How does a binder cover exposed oily side chains while also satisfying the charged and polar groups around them? That is the problem posed by this largely helical site on a bacterial AlpA family transcriptional regulator. The binder is a nanobody, whose three loops, CDR1, CDR2 and CDR3, rise from a supporting framework. Every structure and binding effect here is a computed estimate, presumably reasonable but never measured.

Target sequence: MQTSIKLLRISDVANKTTLAKSTLWLKVARGQFPKPIKLSPAISVWKESDVDAWIDSFCSPTSLKEAA

Starting nanobody: QVQLVESGGGLVQAGGSLRLSCAASGRTSSIKAMGWFRQAPGKERESVAAISLVGRSTHYADSVKGRFTISRDNSKNTVYLQMNSLKPEDTAVYYCAALALTGYSGGKPIVYWGQGTQVTVSS

Folding the sequences together gives this model.
Amino acid sequence: MQTSIKLLRISDVANKTTLAKSTLWLKVARGQFPKPIKLSPAISVWKESDVDAWIDSFCSPTSLKEAA
Amino acid sequence: QVQLVESGGGLVQAGGSLRLSCAASGRTSSIKAMGWFRQAPGKERESVAAISLVGRSTHYADSVKGRFTISRDNSKNTVYLQMNSLKPEDTAVYYCAALALTGYSGGKPIVYWGQGTQVTVSS
């Protein structure tokens, strides 16, 4: 099995996280979301794996207990 | 915004099996994980099993590993808990929980709970 790297743009990240683009950029600025990879001054992308890992950090047994 | 309905509970003899279902409705696209908790009379609610709907990882309490399996429907709206080799100590009210992310909470997780379903294992 081969692993490929899937890159997401801000709209893809917003859809996956169900968060607004502005919320995501604020979290990046505050160090609360993975920083993008800049492909050019106008193009920023994220690895899908990094976005998924960020989401999964809320899904651990410890996080679920504290949210309850 | 999210409603959870459990089903499949009941009375079963020790060594038997039950399958619990939890159907989510409402803003289900916001749900990132679902899981099962249980509470026996006079005891604290404890985590039983959880599944990520994004990364697909699963987690189990040590007391149920090898006997219980959490899984999900292709639609991501329903999760199941297959409970095999049931013991009297598994007797509890089982609650479904869903963890969601939404812009309404500023990106903080929200947990939704079902009403619970009784599982009773007789010796």
């Amino acid at each position: 099995m081969q692993t490929s790297i899937k890159l997401l743009r801000i709209s893809d990240v917003a859809n996956k996280t169900t968060l607004a683009k502005s919320t995501l950029w604020l979290k990046v600025a505050r160090g609360q979301f993975p920083k993008p990879i800049k492909l050019s001054p106008a193009i920023s992308v994220w690895k899908e794996s990094d976005v998924d890992a960020w989401i999964d950090s809320f899904c651990s047994p410890t996080s679920l207990k504290e949210a309850a | 915004q999210v409603q959870l309905v459990e089903s499949g509970g009941g009375l079963v003899q020790a060594g038997g099996s039950l399958r619990l279902s939890c159907a989510a409705s409402g803003r289900t696209s916001s749900i990132k994980a679902m899981g099962w908790f249980r509470q026996a009379p006079g005891k604290e609610r404890e985590s039983v099993a959880a599944i990520s709907l994004v990364g697909r990882s699963t987690h189990y309490a040590d007391s149920v590993k090898g006997r219980f399996t959490i899984s999900r429907d292709n639609s991501k709206n329903t999760v199941y808990l297959q409970m095999n080799s049931l013991k009297p100590e598994d007797t509890a009210v089982y609650y479904c929980a869903a963890l969601a992310l939404t812009g309404y909470s500023g990106g903080k997780p929200i947990v939704y709970w079902g009403q619970g379903t009784q599982v009773t294992v007789s010796s």

Numbering is sequential along each chain and follows no antibody scheme. At the start, CDR3 lies against target Trp54 and Phe58, CDR1 reaches target Thr18, CDR2 meets target Ile55 and Asp56, and the framework rests on target Leu64 and Ala68. Each step edits the binder, beginning from the best design so far, and is judged against that design.

Ser105 in CDR3 has no lasting contact with the target. What is the verdict on Ser105 to Asn: tighter, looser or the same predicted binding?

Result: About the same. Asn105 finds no steady partner either, which probably explains why the swap matters so little. The edit is not kept.

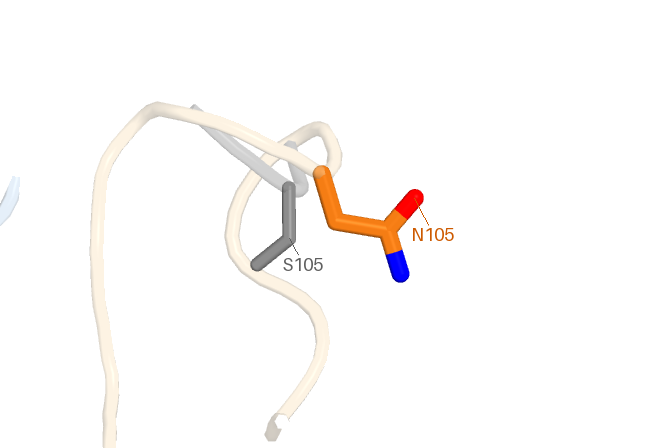
Ser105 to Asn, with the old side chain gray and the new one orange; target residues, blue in these close-ups, are too distant to appear here. Each close-up shows one of several predicted models, with close polar atoms joined by dashes; the text follows the consensus of the predictions, so the two can differ.

Leu101 in CDR3 lies against target Trp54 and Phe58, and its backbone hydrogen-bonds to target Thr18. What's the likely effect of Leu101 to Asp?

Result: A predicted loss in binding, with no reliable placement on the target. In this design, the carboxylate may give up oily contact without finding a compensating partner. Leucine stays.

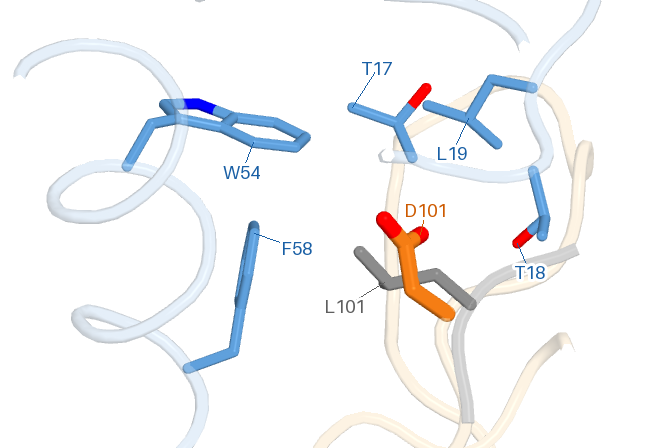
Leu101 to Asp, overlaid on the earlier pose near target Thr18, Trp54 and Phe58.

Ser29 in CDR1 grazes target Thr18, while Ser52 in CDR2 hydrogen-bonds to target Asp56. True or false: Ser29 to Thr with Ser52 to Ile is predicted to favor binding?

Result: False; the pair is predicted to disfavor it, and is dropped. The binder's position becomes uncertain. Isoleucine cannot replace serine's hydrogen bond, a plausible cost, though either edit could be responsible.

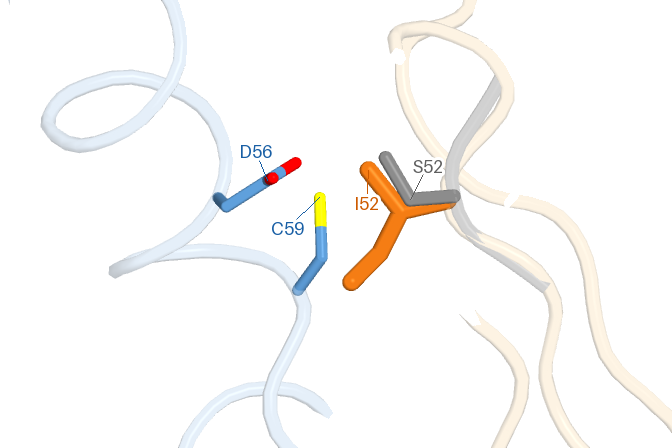
Ser52 to Ile, overlaid on the earlier pose beside target Asp56 and Cys59.

Ala33 in CDR1 sits against target Cys59. Does Ala33 to Gln help or hurt predicted binding?

Result: It hurts, and no dependable complex emerges. A spot that suits a methyl group may lack room for a long, polar side chain. Alanine remains.

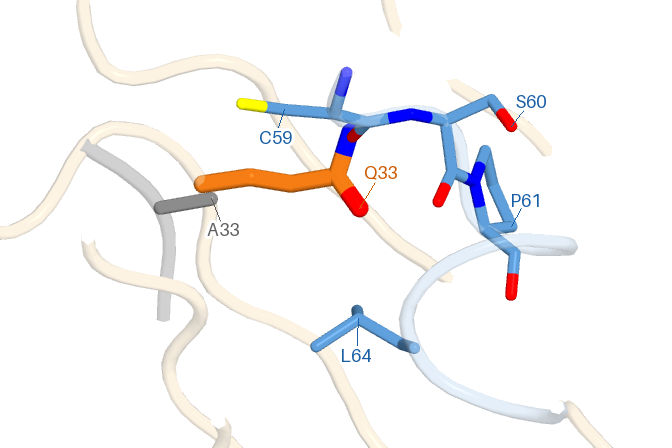
Ala33 to Gln, with target Cys59, Ser60, Pro61 and Leu64.

Binder Ser52 still makes its hydrogen bond to target Asp56. Is binding expected to be tighter, looser or the same after Ser52 to Asp?

Result: Looser, with no clear binding arrangement. The edit would put two negative charges side by side, so repulsion probably replaces the hydrogen bond. Serine is retained.

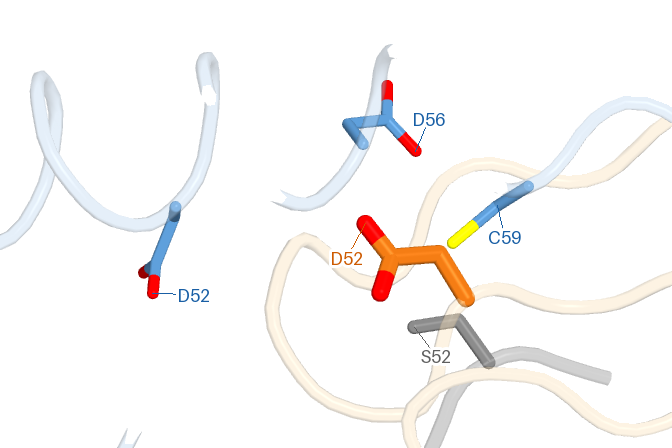
Ser52 to Asp, near target Asp52, Asp56 and Cys59.

In CDR3, Leu99 contacts target Phe58 and Leu64, while Ser105 has no regular partner. What's the likely effect of Leu99 to Phe with Ser105 to Asn?

Result: A predicted gain in binding, and both edits carry forward. Phe99 settles against target Leu64 and Ala67. Binder Phe37 gains target Ala67 and Ala68, and binder Ala50 gains target Leu64, although binder Ala33 and Val111 lose target Cys59 and Ala67, respectively. Asn105 still has no steady contact and changes little alone, so the gain probably comes from the larger ring fitting against the target's C-terminal helix.

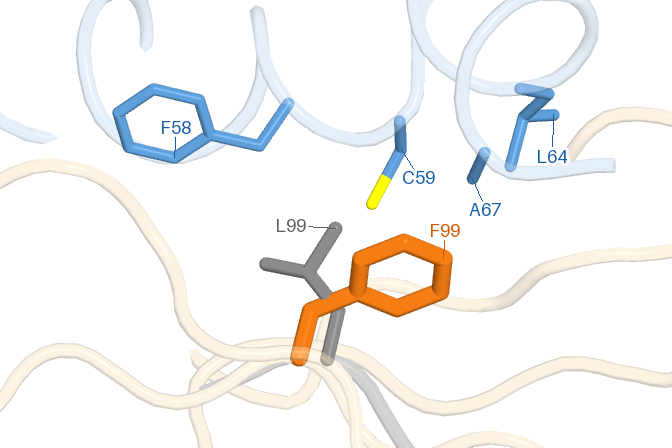
Leu99 to Phe, among target Phe58, Cys59, Leu64 and Ala67.

The backbone of Gly106 in CDR3 hydrogen-bonds to target Lys27. True or false: relative to the best design so far, Gly106 to Gln is expected to favor binding?

Result: False; weaker binding is expected. Gln106 only brushes target Lys27, and binder Phe37 loses target Ala67. Glycine may permit a backbone shape that the hydrogen bond needs, and it stays.

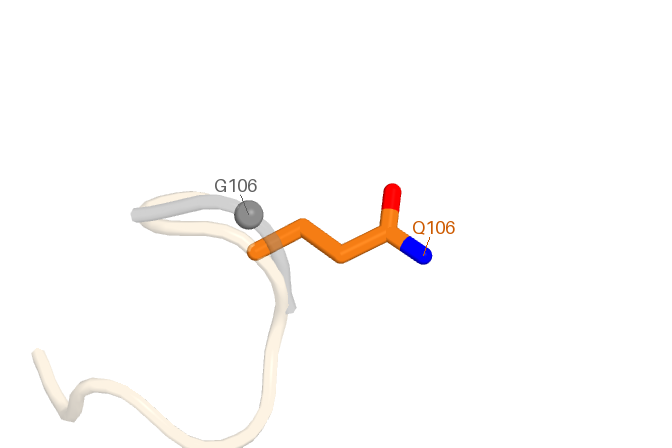
Gly106 to Gln, with no target residue near enough to draw.

Ala50 in CDR2 touches target Leu64, and Gly107 in CDR3 skims target Leu19, Thr23, Lys27 and Trp54. Does Ala50 to Trp with Gly107 to Met help or hurt modelled binding?

Result: It hurts. Trp50 spreads over target Asp56, Cys59, Ser60 and Pro61, hydrogen-bonding to the Cys59 backbone, while Met107 grazes target Lys27 and Phe58. The binder shifts: its framework gains target Pro61, but its Phe37 and Phe99 lose target Ala67, and Phe37 also loses target Ala68. The bulky indole may pry apart a better fit, though the edits are not separated. Neither is kept.

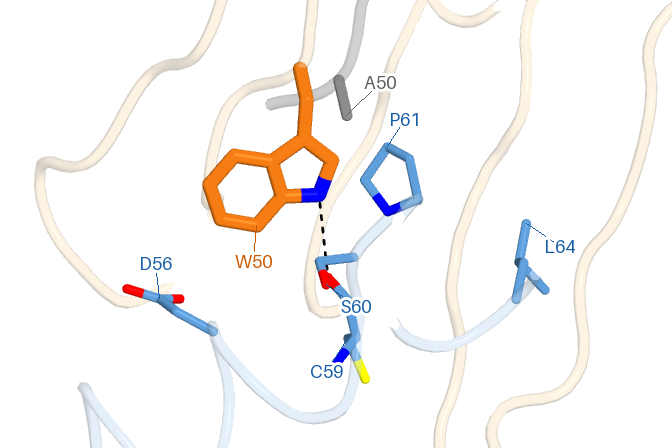
Ala50 to Trp, with target Asp56, Cys59, Pro61 and Leu64.

Val54 in CDR2 rests on target Asp52 and Ile55, and binder Gly107 has the same glancing contacts. What is the verdict on Val54 to Asn with Gly107 to Phe: tighter, looser or the same?

Result: Looser, by prediction. Asn54 hydrogen-bonds to target Asp52 and Phe107 meets target Gln32. However, binder Lys32 stops packing against target Thr18, and binder Ser57 loses a hydrogen bond to target Asp56. The new contacts apparently fail to repay these losses and the oily contact with target Ile55. Both edits are discarded.

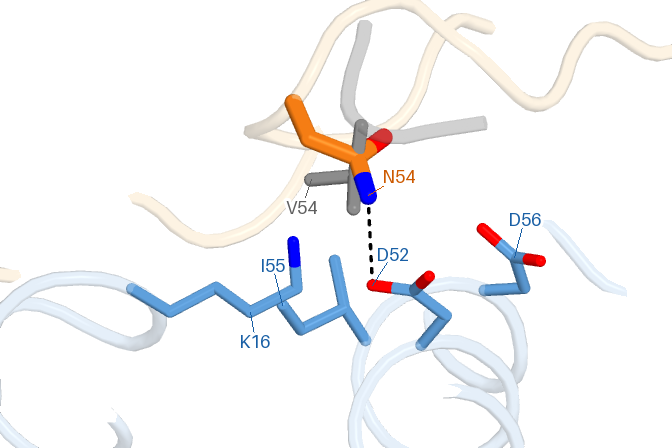
Val54 to Asn, beside target Lys16, Asp52, Ile55 and Asp56.

Gly103 in CDR3 lightly touches target Leu19. What's the likely effect of Gly103 to Trp?

Result: A loss in predicted binding, and the binder cannot be placed with confidence. The largest side chain may simply not fit at this point in the loop. The edit is dropped.

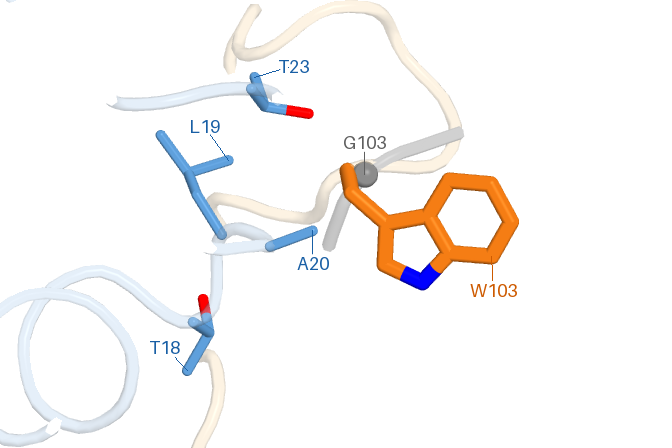
Gly103 to Trp, near target Thr18, Leu19, Ala20 and Thr23.

Binder Leu101 still lies on target Trp54 and Phe58, its backbone bonded to target Thr18. True or false: in the best design so far, Leu101 to Asp is predicted to favor binding?

Result: True, and the edit carries forward. Asp101 forms a salt bridge with target Lys27 while staying against both aromatic rings. CDR1 adjusts too: the Ser29 backbone bonds to target Thr18, and Lys32 moves its hydrogen bond from the backbone of target Lys16 to that of Thr17, trading packing on target Thr17 and Thr18 for Trp54.

The same edit is unfavorable before binder Phe99 and Asn105 arrive. They may seat the loop so that the carboxylate can reach a positive partner, which would make its value depend on the rest of the design.

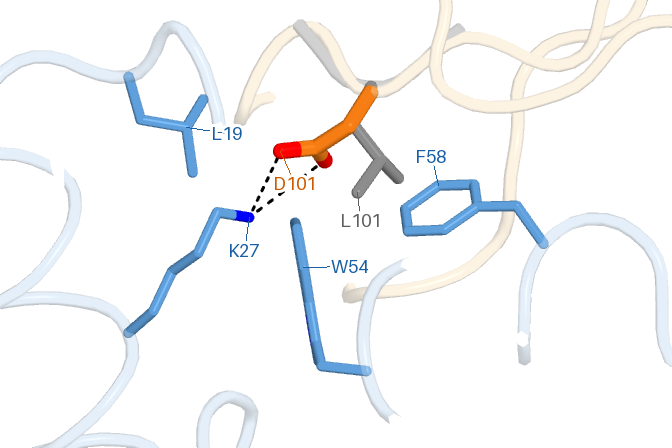
Leu101 to Asp, with the old binder overlaid on the new pose near target Lys27, Trp54 and Phe58.

Binder Asp101 now pairs with target Lys27 and touches target Trp54 and Phe58, while binder Gly103 grazes that lysine. Does Asp101 to Tyr with Gly103 to Arg help or hurt predicted binding?

Result: It hurts badly, leaving no trustworthy pose. Removing the salt bridge and adding a positive charge near the lysine could both contribute, as could the bulk. Neither edit survives.

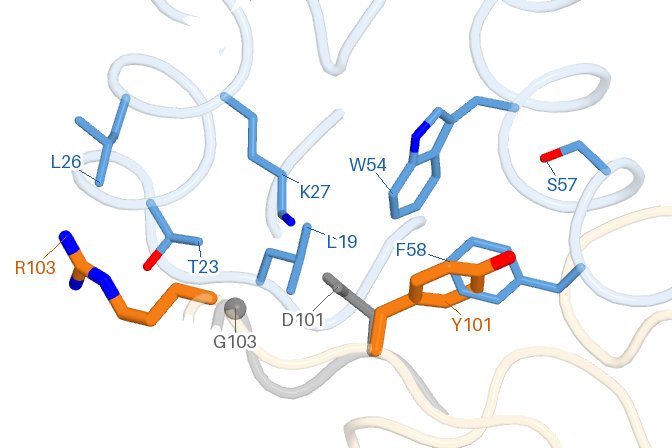
Asp101 to Tyr and Gly103 to Arg, overlaid on the earlier pose near target Leu26, Lys27, Trp54 and Phe58.

Binder Gly103 still makes only faint contact with target Lys27. Is computed binding tighter, looser or the same with Gly103 to Thr?

Result: Tighter, and the edit is kept. Thr103 nestles against target Leu26 and Lys27, and its backbone hydrogen-bonds to target Arg30 and Gln32. The backbone of binder Thr102 also gains a bond to target Lys27. A small, branched side chain probably adds contact and steadies the loop without the crowding that tryptophan or arginine might cause.

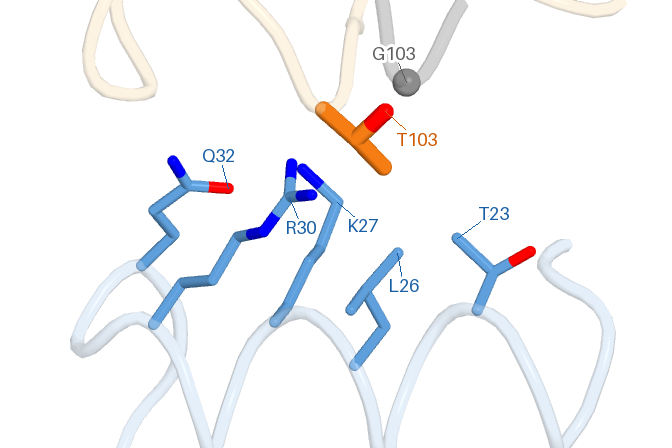
Gly103 to Thr, with target Leu26, Lys27, Arg30 and Gln32.

Ser57 in CDR2 touches and hydrogen-bonds to target Asp56. What's the likely effect of Ser57 to Lys?

Result: A modelled loss in binding. Lys57 still touches target Asp56, but the hydrogen bond disappears and no salt bridge replaces it. A short, well-placed hydroxyl seems worth more here than an opposite charge on a long, flexible chain. Serine stays.

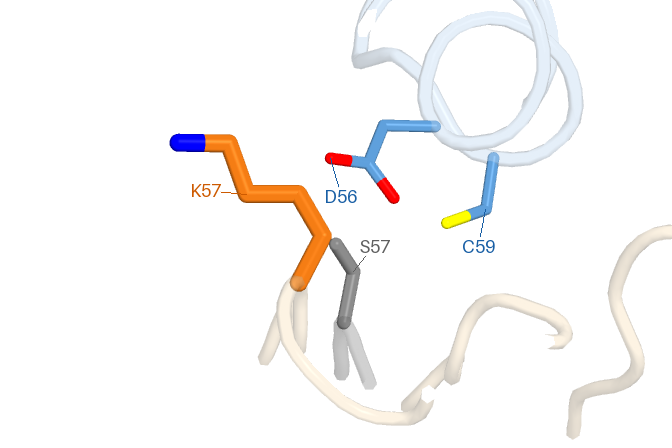
Ser57 to Lys, beside target Asp56 and Cys59.

Gly55 in CDR2 just brushes target Ile55. True or false: Gly55 to Asn is expected to favor binding?

Result: False; it is expected to disfavor binding strongly, and is rejected. Asn55 gains a hydrogen bond to target Asp56, so the contacts do not explain the loss. Perhaps the loop needs glycine's backbone freedom.

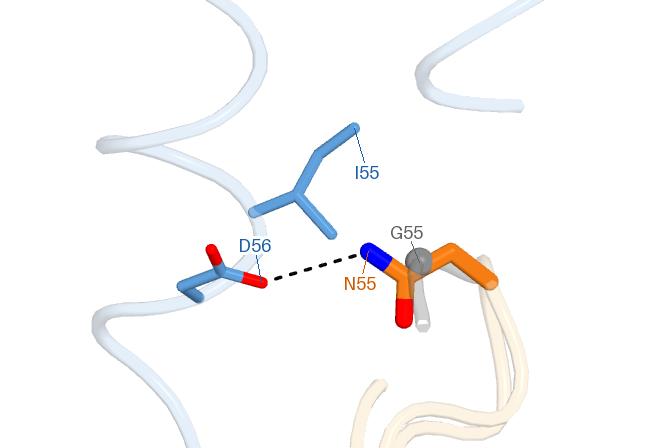
Gly55 to Asn, next to target Ile55 and Asp56.

Gly107 in CDR3 now skims target Gln32. Does Gly107 to Tyr help or hurt computed binding?

Result: It hurts greatly. Tyr107 lies against target Gln32, but the backbones of binder Thr102 and Thr103 lose their bonds to target Lys27 and Arg30, respectively. Bulk here probably distorts the loop, consistent with the losing pairs that contain Met107 or Phe107. Glycine remains.

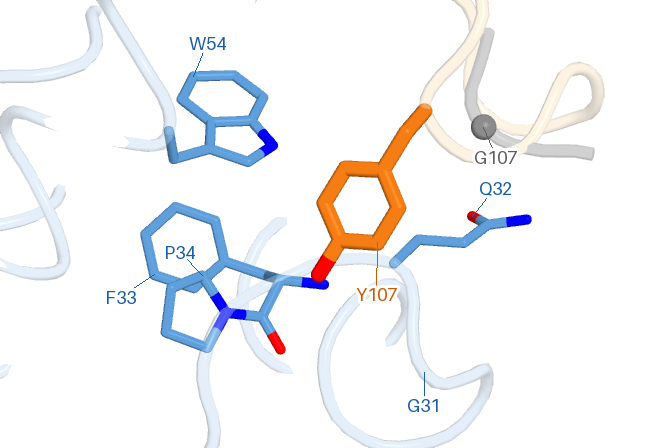
Gly107 to Tyr, near target Gln32, Phe33, Pro34 and Trp54.

Ala33 in CDR1 now contacts target Phe58 and Cys59, and Pro109 in CDR3 leans on the same phenylalanine. What is the verdict on Ala33 to Tyr with Pro109 to Asp: tighter, looser or the same?

Result: Far looser, by prediction, with no convincing complex. Crowding at binder position 33 would echo the glutamine result, and a charge beside target Phe58 may also be costly, but their shares are unknown. Both edits are dropped.

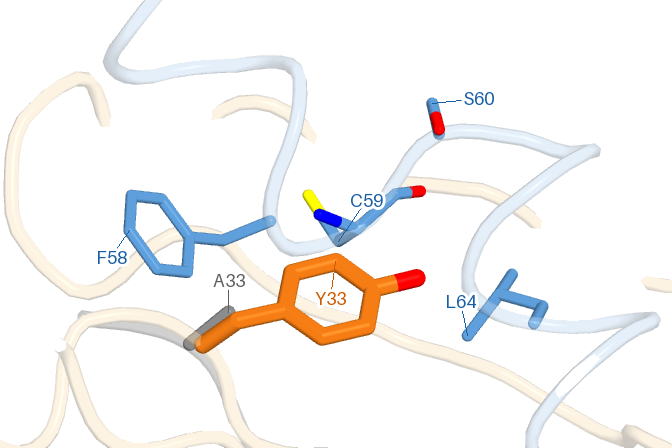
Ala33 to Tyr, overlaid on the earlier pose near target Phe58, Cys59 and Leu64.

Lys32 in CDR1 hydrogen-bonds to target Thr18 and the target Thr17 backbone, and lies along target Phe58. What's the likely effect of Lys32 to Trp?

Result: A large predicted loss in binding, with the pose left uncertain. A rigid indole probably cannot reproduce lysine's combination of a slender, oily stem and a hydrogen-bonding tip. Lysine is retained.

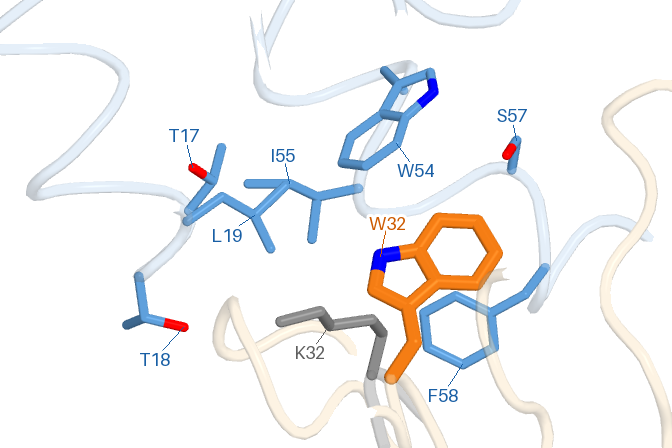
Lys32 to Trp, overlaid on the earlier pose near target Thr17, Thr18, Trp54 and Phe58.

Binder Lys32 thus keeps its contacts with target Thr17, Thr18 and Phe58. True or false: Lys32 to Arg is predicted to favor binding?

Result: False; predicted binding is far weaker. Arg32 preserves the contacts with target Thr18 and Phe58 but loses the bond to the target Thr17 backbone. Since the charge is unchanged, the size and geometry of the tip probably matter. Lysine stays.

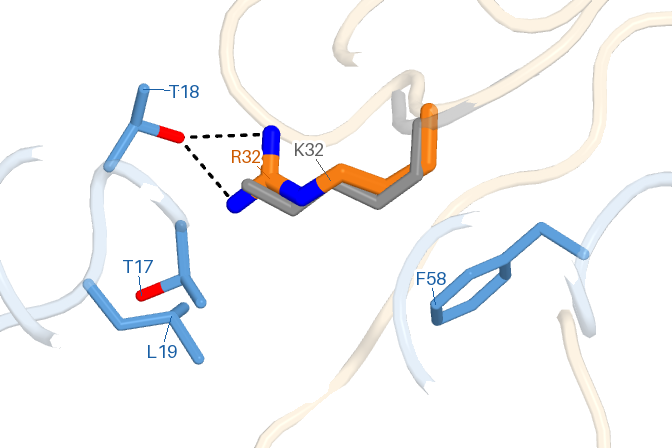
Lys32 to Arg, with target Thr17, Thr18, Leu19 and Phe58.

The best design overall carries Leu99 to Phe, Leu101 to Asp, Gly103 to Thr and the apparently incidental Ser105 to Asn. It is predicted to bind far better than the start, with moderate confidence in the modelled interface.

Final nanobody: QVQLVESGGGLVQAGGSLRLSCAASGRTSSIKAMGWFRQAPGKERESVAAISLVGRSTHYADSVKGRFTISRDNSKNTVYLQMNSLKPEDTAVYYCAAFADTTYNGGKPIVYWGQGTQVTVSS

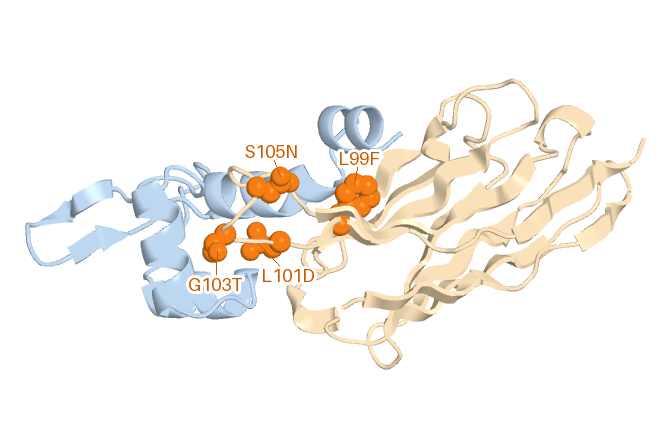
The whole final complex, with the target pale blue, the binder pale orange and the side chains that differ from the start as orange spheres.

What does this target want from a binder? The predictions favor a hydrophobic surface against target Phe58, Leu64 and Ala67, built around aromatic binder Phe99 and Phe37 and supported by compact Ala33, Ala50 and Pro109. Once that surface is present, they favor an aspartate at binder position 101 to pair with target Lys27, and a small, branched threonine at 103, whose backbone meets target Arg30 and Gln32. At the polar edges, they prefer binder Lys32 for target Thr17 and Thr18, and the short hydroxyl of binder Ser57 for target Asp56.

On the binder, the predictions argue against replacing the glycines at 55, 106 and 107, adding large side chains at 33, 103 or possibly 50, and placing an acid at 52. They also discourage gaining a new contact at the expense of existing packing or backbone hydrogen bonds.